# Mutating a minibinder against a BFN domain-containing protein

The starting design is a 68-residue minibinder that lays a helix and a strand against a BFN domain-containing protein from Nitrospirota.

Target: MWVQMYVNTILFDSRNSSYIVVLRDESGKKILPIWIGAAEGNSIALAMSNVKPARPLTHDLITGIFDRLEVEVSRVVVSDLIESTFYASLYLLHNNKEFHIDSRPSDAIAVAIRTGAPIFVEEEVLAKQDSSTIDSWMKNLGEGGSSGGGGPEYNA

Starting binder: MEIEERLEWDGDTVTVIIPKDDRRALARVAVAIAENYWDRGINIVEISIEDEVGDDGEPRYRIRAVRR

Backbone model:
């Protein structure tokens, strides 16, 4: 079962090139922090600020391709959490057919913000998050302070 | 003491200190910071995390956040 969620806040630590996107449901009772890579986190932050860089970022290129080919992003789903790695799917509509593409949550969220597509999270992911998310954070702080947003497999 | 009660605000800057070995406090701090800035209309936040040693000799994180 899916819970619709919204990007609440992006937290970034510029010294460690670490980003955390915080998702929240409409009620505010369900919250999911996701540790993400620096490039993807910066992309999300720029989109949230309505800042247009001089040249398109990767996510601008992706949404530009979708727009040019008349592909609609119907939704994004954060679908699983396996061994501290979040998995997502990007759902697309083209010529009255639906497709989905495996994606990192960071990329899926970056596309969702740009396209206005709703973001969903599987309830099972919310149920799993407490220990896995904490483990990813602690590992990243202990190992990845200087590793350029390297934390766990959030970039995958 | 609740994480929200340990947030020390100075204008739009917040500071909190947590034990280094309290993994759940770190996650709760991130959420608490995000929610409190959201309540202020701020959704992009820079954080810094510094090691320190408390007066009792225990290792701690000092977490500071500011609006972007």
């Amino acid at each position: 079962m899916w819970v619709q969620m919204y990007v609440n806040t992006i937290l970034f630590d510029s010294r460690n090139s670490s980003y955390i996107v915080v998702l929240r449901d409409e009620s505010g009772k369900k919250i999911l922090p996701i540790w993400i890579g620096a490039a993807e986190g910066n992309s999300i932050a720029l989109a949230m600020s309505n800042v247009k860089p001089a040249r398109p970022l990767t996510h601008d290129l992706i949404t530009g391709i979708f727009d040019r080919l008349e592909v609609e992003v119907s939704r994004v789903v954060v679908s699983d959490l396996i061994e501290s790695t979040f998995y997502a799917s990007l759902y697309l509509l083209h010529n009255n057919k639906e497709f989905h593409i495996d994606s990192r949550p960071s990329d899926a969220i970056a596309v969702a913000i740009r396209t206005g597509a709703p973001i969903f999270v599987e309830e099972e992911v919310l149920a799993k998050q407490d220990s896995s998310t904490i483990d990813s954070w602690m590992k990243n702080l202990g190992e990845g302070g200087s590793s350029g947003g390297g934390g766990p497999e959030y970039n995958a | 003491m609740e994480i929200e009660e340990r947030l020390e605000w100075d204008g739009d800057t917040v500071t909190v200190i947590i034990p280094k070995d309290d993994r759940r406090a770190l996650a709760r701090v991130a959420v608490a910071i995000a929610e409190n800035y959201w309540d202020r209309g701020i959704n992009i936040v820079e954080i810094s995390i510094e090691d320190e040693v408390g007066d009792d000799g225990e290792p701690r994180y000092r977490i500071r956040a500011v609006r972007r």

The binder's first helix runs from the target's helical patch of I134, W137, M138 and L141 to a strand surface around N8, V22 and R24. Its third strand and the preceding loop pair with the target's backbone at I10 and F12.

All structures and binding changes here are computed from modelled interfaces, not measured. Each mutant is built on and compared with the reference, the best design so far. Mutations always refer to the binder.

## W38F

W38F ranks worse. In the reference, this helix residue rests against the target's N8 and R24. Phenylalanine is smaller and lacks the ring NH, which may suit these polar neighbors less, but the mutant has no reliable pose to check.

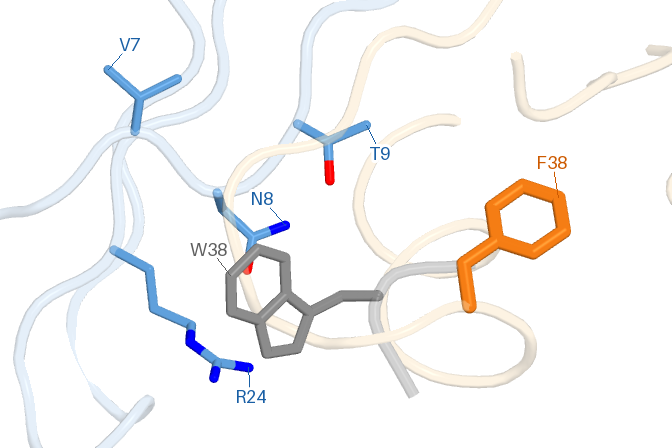
W38F overlaid on the reference pose near target N8 and R24, with the old side chain gray, the new one orange and target residues blue. Dashes in these pictures mark polar contacts in a single prediction; the discussion ignores those that don't recur across predictions.

## I44D

I44D ranks about the same. Isoleucine, on the third strand, touches the target's I10, A45 and M48, while the shorter aspartate keeps only I10. Binder E46 gains packing against target S14, and binder I47 loses target L11. Position 44 apparently need not be hydrophobic.

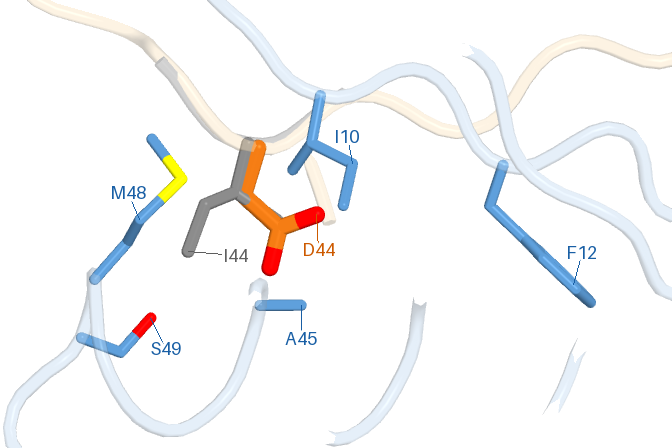
I44D beside target I10, A45 and M48.

## R23P and E46R

Together, R23P and E46R rank far worse. R23 had formed a salt bridge with target D135 and leaned on I134 and M138, while E46 lay against target F12 and hydrogen-bonded to S14. No dependable pose emerges. Proline could disturb the helix and arginine reverses a charge, but their effects cannot be separated.

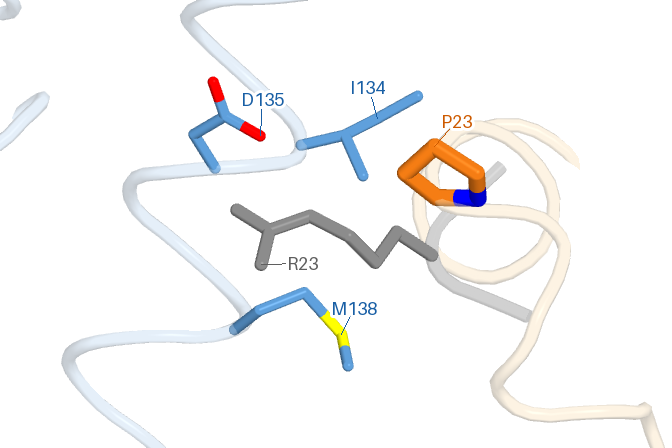
R23P with target I134, D135 and M138.

## I44H

With I44H, predicted binding is stronger. Histidine keeps the target's I10 and A45 and gives up M48. Along the same strand, E46 now packs against target S14 and I49 gains a backbone hydrogen bond to target R15, so the benefit may come from a better-seated strand. This mutant becomes the reference.

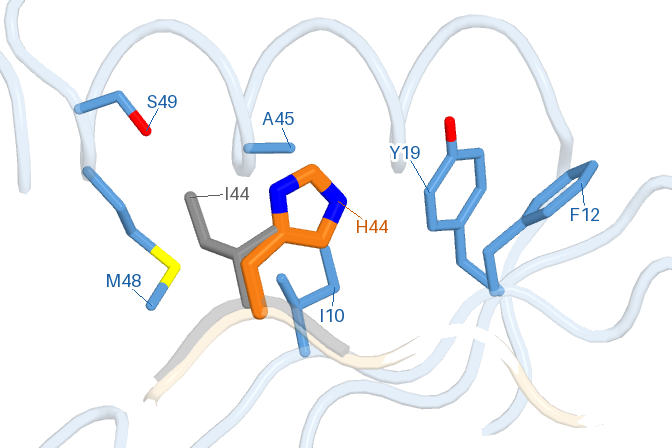
I44H near target I10, A45 and M48.

## Y61F

Y61F ranks far lower. The tyrosine, on the fourth strand, sits against target L141. Only its hydroxyl is removed, yet the mutant cannot be placed with confidence, a result that this contact does not explain.

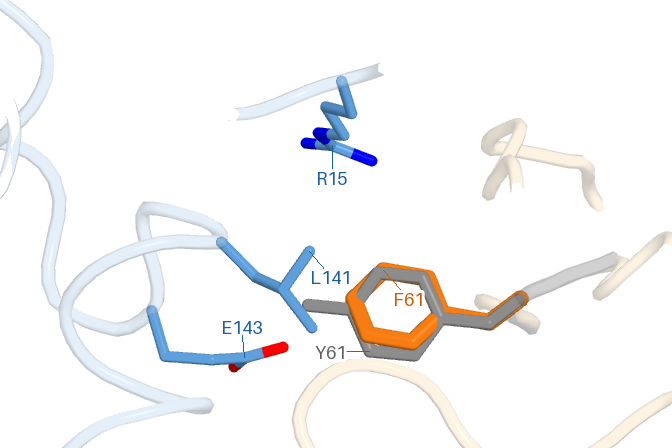
Y61F overlaid on the reference pose near target R15 and L141.

## K20E and E50Q

The pairing of K20E and E50Q is predicted to destabilize the complex greatly. Loop residue K20 only grazes target M138, and strand residue E50 only grazes target R15. Both mutations alter charge, but with no trustworthy pose, neither can be singled out.

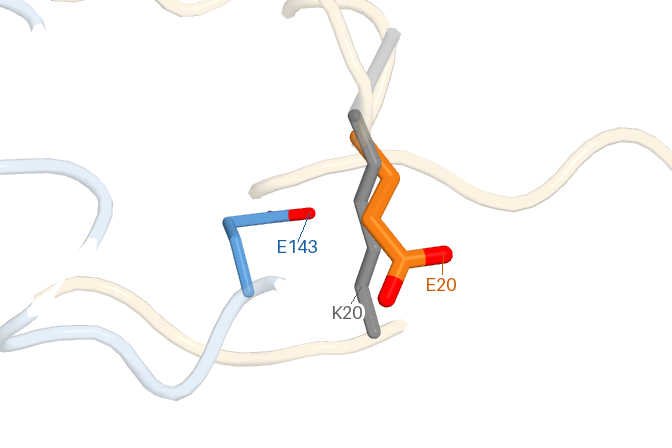
K20E overlaid on the reference pose, with target E143.

## Y61H

Predicted binding is much weaker with Y61H. Histidine leaves target L141 and just brushes R15. Despite some new contacts elsewhere, binder L26 and A30 lose target W137, and I49 loses L141. The smaller, more polar ring seems to loosen the hydrophobic cluster.

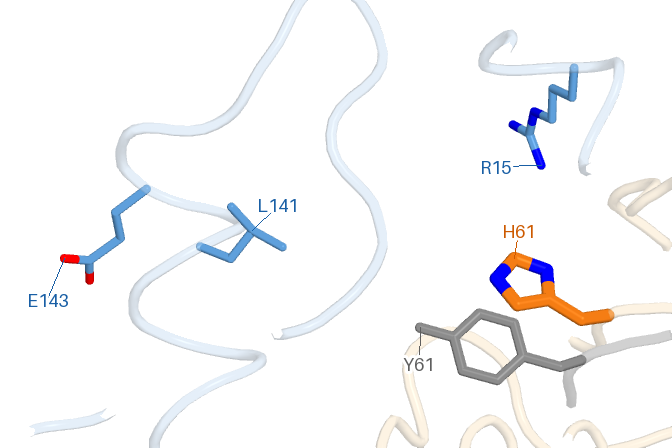
Y61H with target R15 and L141.

## K20N

K20N ranks far worse. The lysine's faint touch on target M138 disappears and the binder shifts. E46 loses target S14, while I49 loses both R15 and L141. Lysine may help hold the pose indirectly, since its own contact seems too small to account for this.

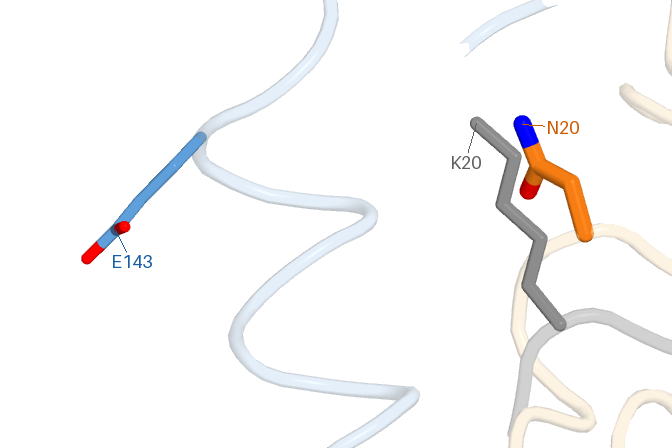
K20N with target E143.

## W38H

W38H leaves the ranking essentially unchanged. Histidine gives up target R24 but keeps N8 and hydrogen-bonds to it. The backbone of binder A34 also bonds to N8, while I49 loses its bond to target R15. Unlike phenylalanine, histidine shares tryptophan's ring NH, so some polarity may help here. The reference keeps W38.

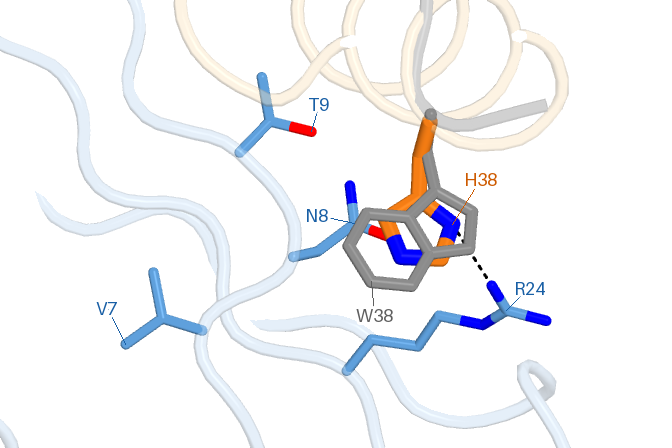
W38H near target N8 and R24.

## V31F and E50S

Combining V31F with E50S ranks far lower. The helix residue V31 had fitted against target I31 and P33, and E50 had skimmed R15. Phenylalanine could crowd the helix contact, but the pose is uncertain and serine may contribute too.

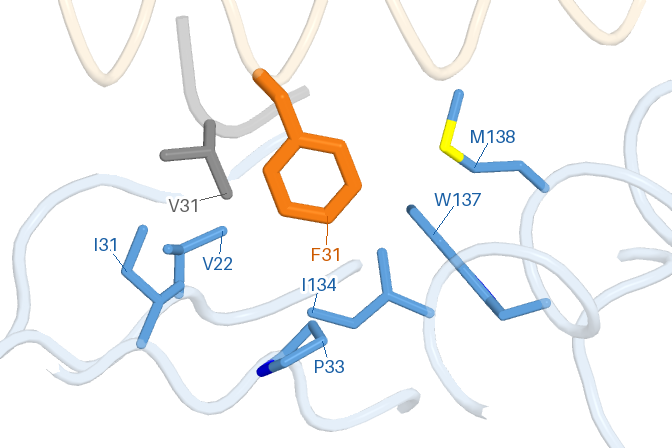
V31F among target V22, I31, P33 and W137.

## R23E and I47A

R23E with I47A gives much weaker predicted binding. In this reference, R23 touches target M138, and I47 lies against D13 and W137 while pairing with the backbone at F12 and S14. No convincing pose remains. Either placing an acid near target D135 or trimming the isoleucine could be costly.

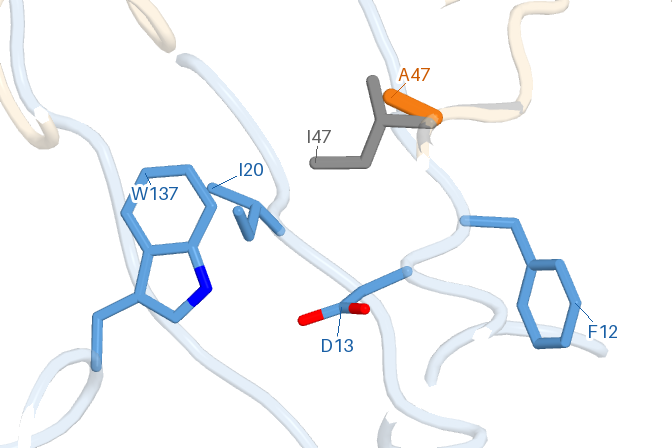
I47A overlaid on the reference pose near target F12, D13 and W137.

## N43P

N43P ranks far worse. In the loop before the third strand, proline preserves the backbone hydrogen bond to target I10 but loses asparagine's contact with M48. Its rigid ring may also strain the entry into the strand.

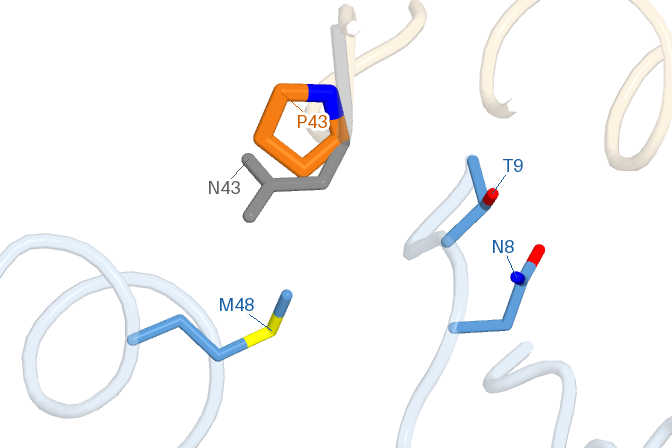
N43P near target N8, T9 and M48.

## H44Q and Y61F

H44Q together with Y61F is predicted to stabilize the complex. Glutamine retains the packing on target I10 and A45, and adds hydrogen bonds to S49 and the backbone of A45. F61 rests on target L141, as tyrosine did.

Y61F alone ranked far lower on the same reference, which points toward glutamine's flexible amide as the help. H44Q is never tested alone, however, so the gain belongs to the pair. Both mutations enter the reference.

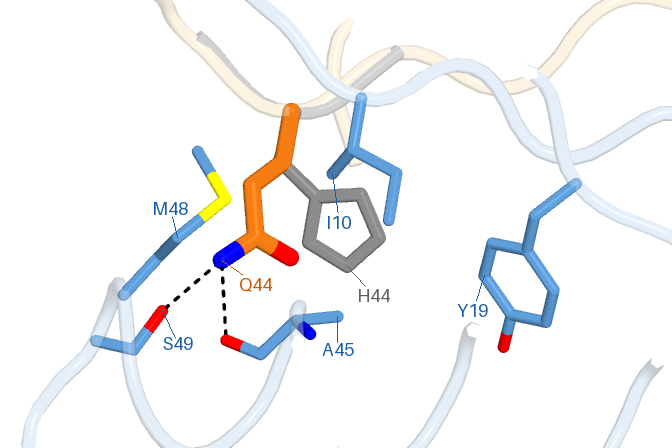
H44Q with target I10, A45 and S49.

## N43P alongside Q44 and F61

On the updated reference, N43P ranks worse. Once more the backbone bond to target I10 survives and the M48 contact goes. The penalty is smaller this time, but both backgrounds favor asparagine.

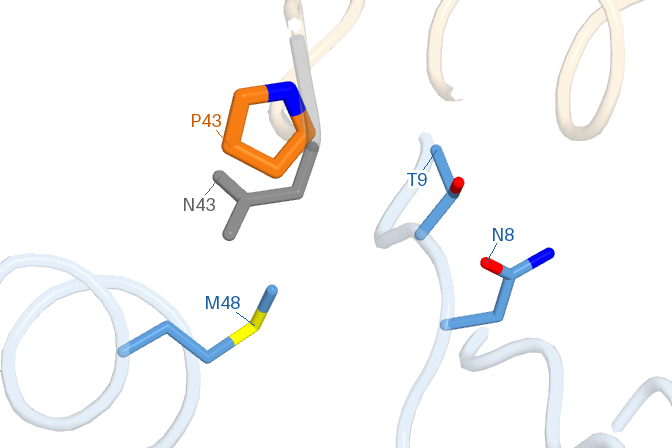
N43P in the updated background, near target N8, T9 and M48.

## E46G

Predicted binding weakens with E46G. Glutamate lies across target F12 and S14, whereas glycine hardly reaches F12. Losing the side chain removes packing and probably makes the paired strand more flexible.

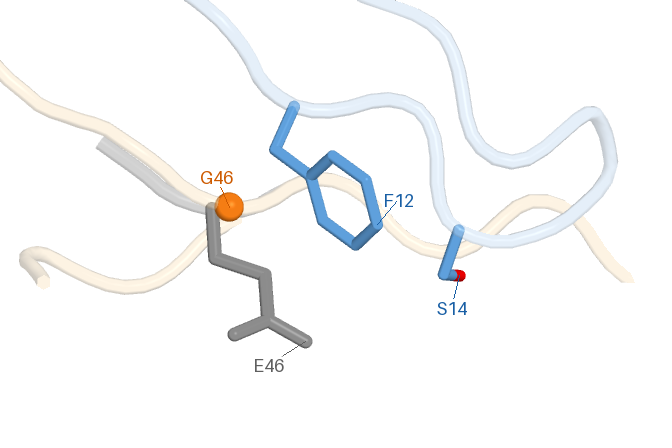
E46G beside target F12 and S14.

## L26P

L26P ranks lower. Leucine spans the target's W137, M138 and L141, and proline falls short of L141. Binder R23 also loses M138 and A27 loses I134, as might be expected if proline distorts the helix.

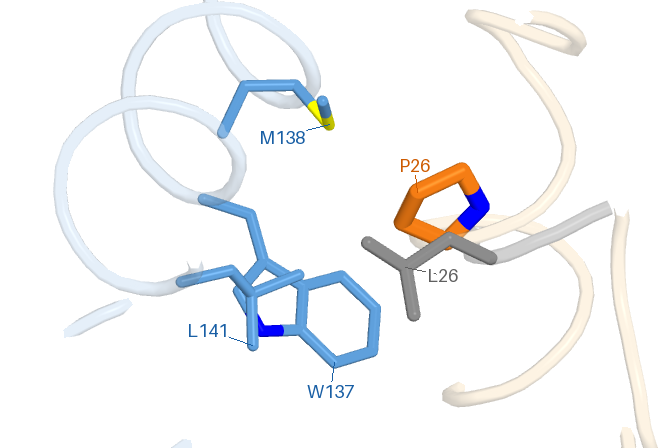
L26P with target W137, M138 and L141.

## I47L

I47L ranks higher. Leucine keeps the backbone bonds to target F12 and S14 and the contact with W137, but trades packing on D13 for L11. Binder W38 also regains target R24. Moving the branch point outward seems to give this hydrophobic side chain a better-matched neighbor. L47 is carried forward.

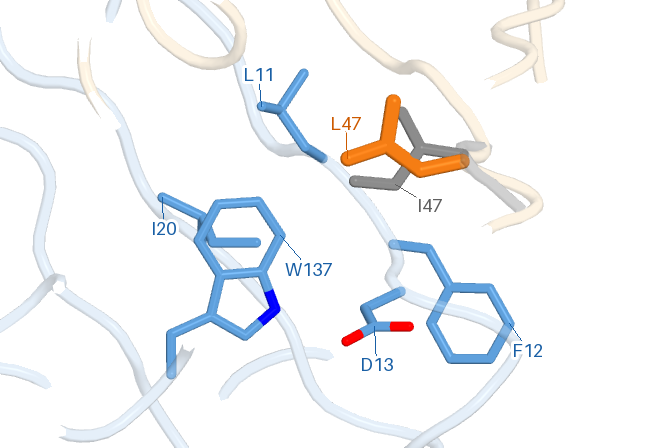
I47L among target L11, D13 and W137.

## E46W

E46W is predicted to destabilize the complex. Tryptophan touches target F12 and S14 just as glutamate does, while binder W38 loses target R24. The extra bulk finds no new partner, though the local contacts do not clearly explain the drop.

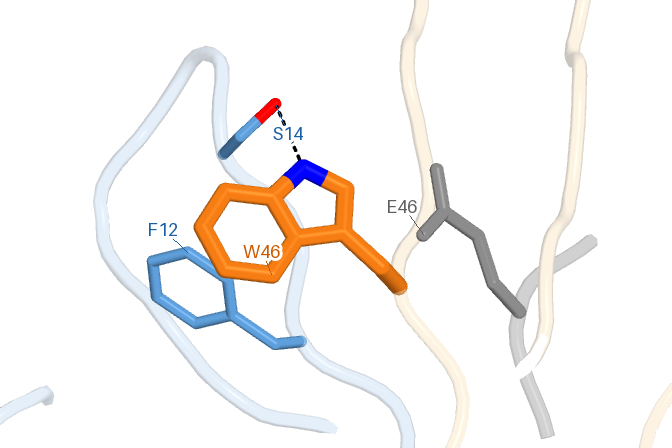
E46W beside target F12 and S14.

## E50L

E50L ranks far worse. Glutamate makes only glancing contact with target R15, yet with leucine the binder has no well-defined pose. Every mutant that removes this acid fares badly, so attraction to R15 may matter, although only this one isolates the position.

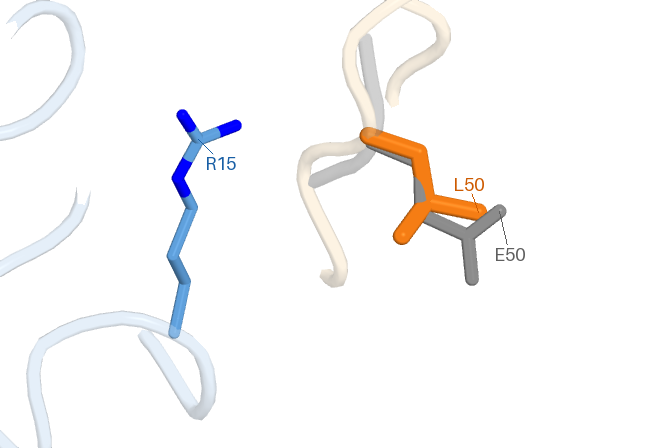
E50L overlaid on the reference pose near target R15.

## The final design

The best design carries I44Q, I47L and Y61F. It ranks far better than the start, and its interface is predicted with confidence.

Final binder: MEIEERLEWDGDTVTVIIPKDDRRALARVAVAIAENYWDRGINQVELSIEDEVGDDGEPRFRIRAVRR

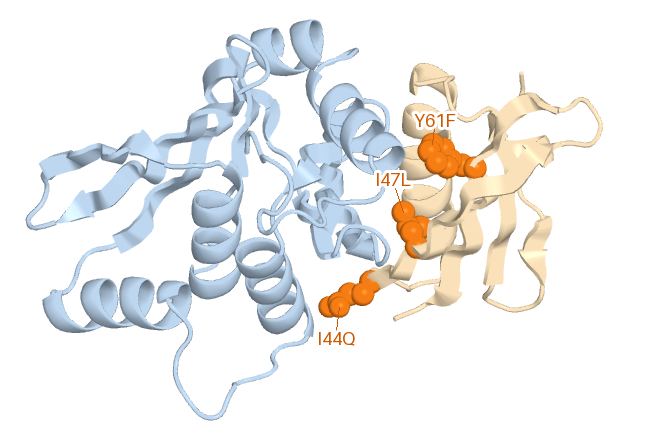
The final complex, with the target pale blue, the binder pale orange and the side chains that differ from the start as orange spheres.

## What this target wants

The predictions favor a binder strand paired with the target's backbone at I10, F12 and S14. Along it, they favor glutamine at 44, reaching target A45 and S49, and leucine at 47, against target L11 and W137. Glutamate at 46 outranks both glycine and tryptophan, and N43 supplies a contact with target M48.

The target's W137, M138 and L141 call for hydrophobic partners, provided by binder L26, A30, L47, I49 and F61. Phenylalanine at 61 is supported only alongside Q44, and histidine there ranks poorly. Against target N8, position 38 accepts tryptophan or histidine better than phenylalanine.

At the edges, binder R23 and D51 form salt bridges with target D135 and R15, and the predictions favor keeping K20 and E50 despite their faint contacts. They disfavor proline at 26 or 43. R23P, R23E, V31F, E46R and I47A also warrant caution, though each ranks poorly only as part of a pair.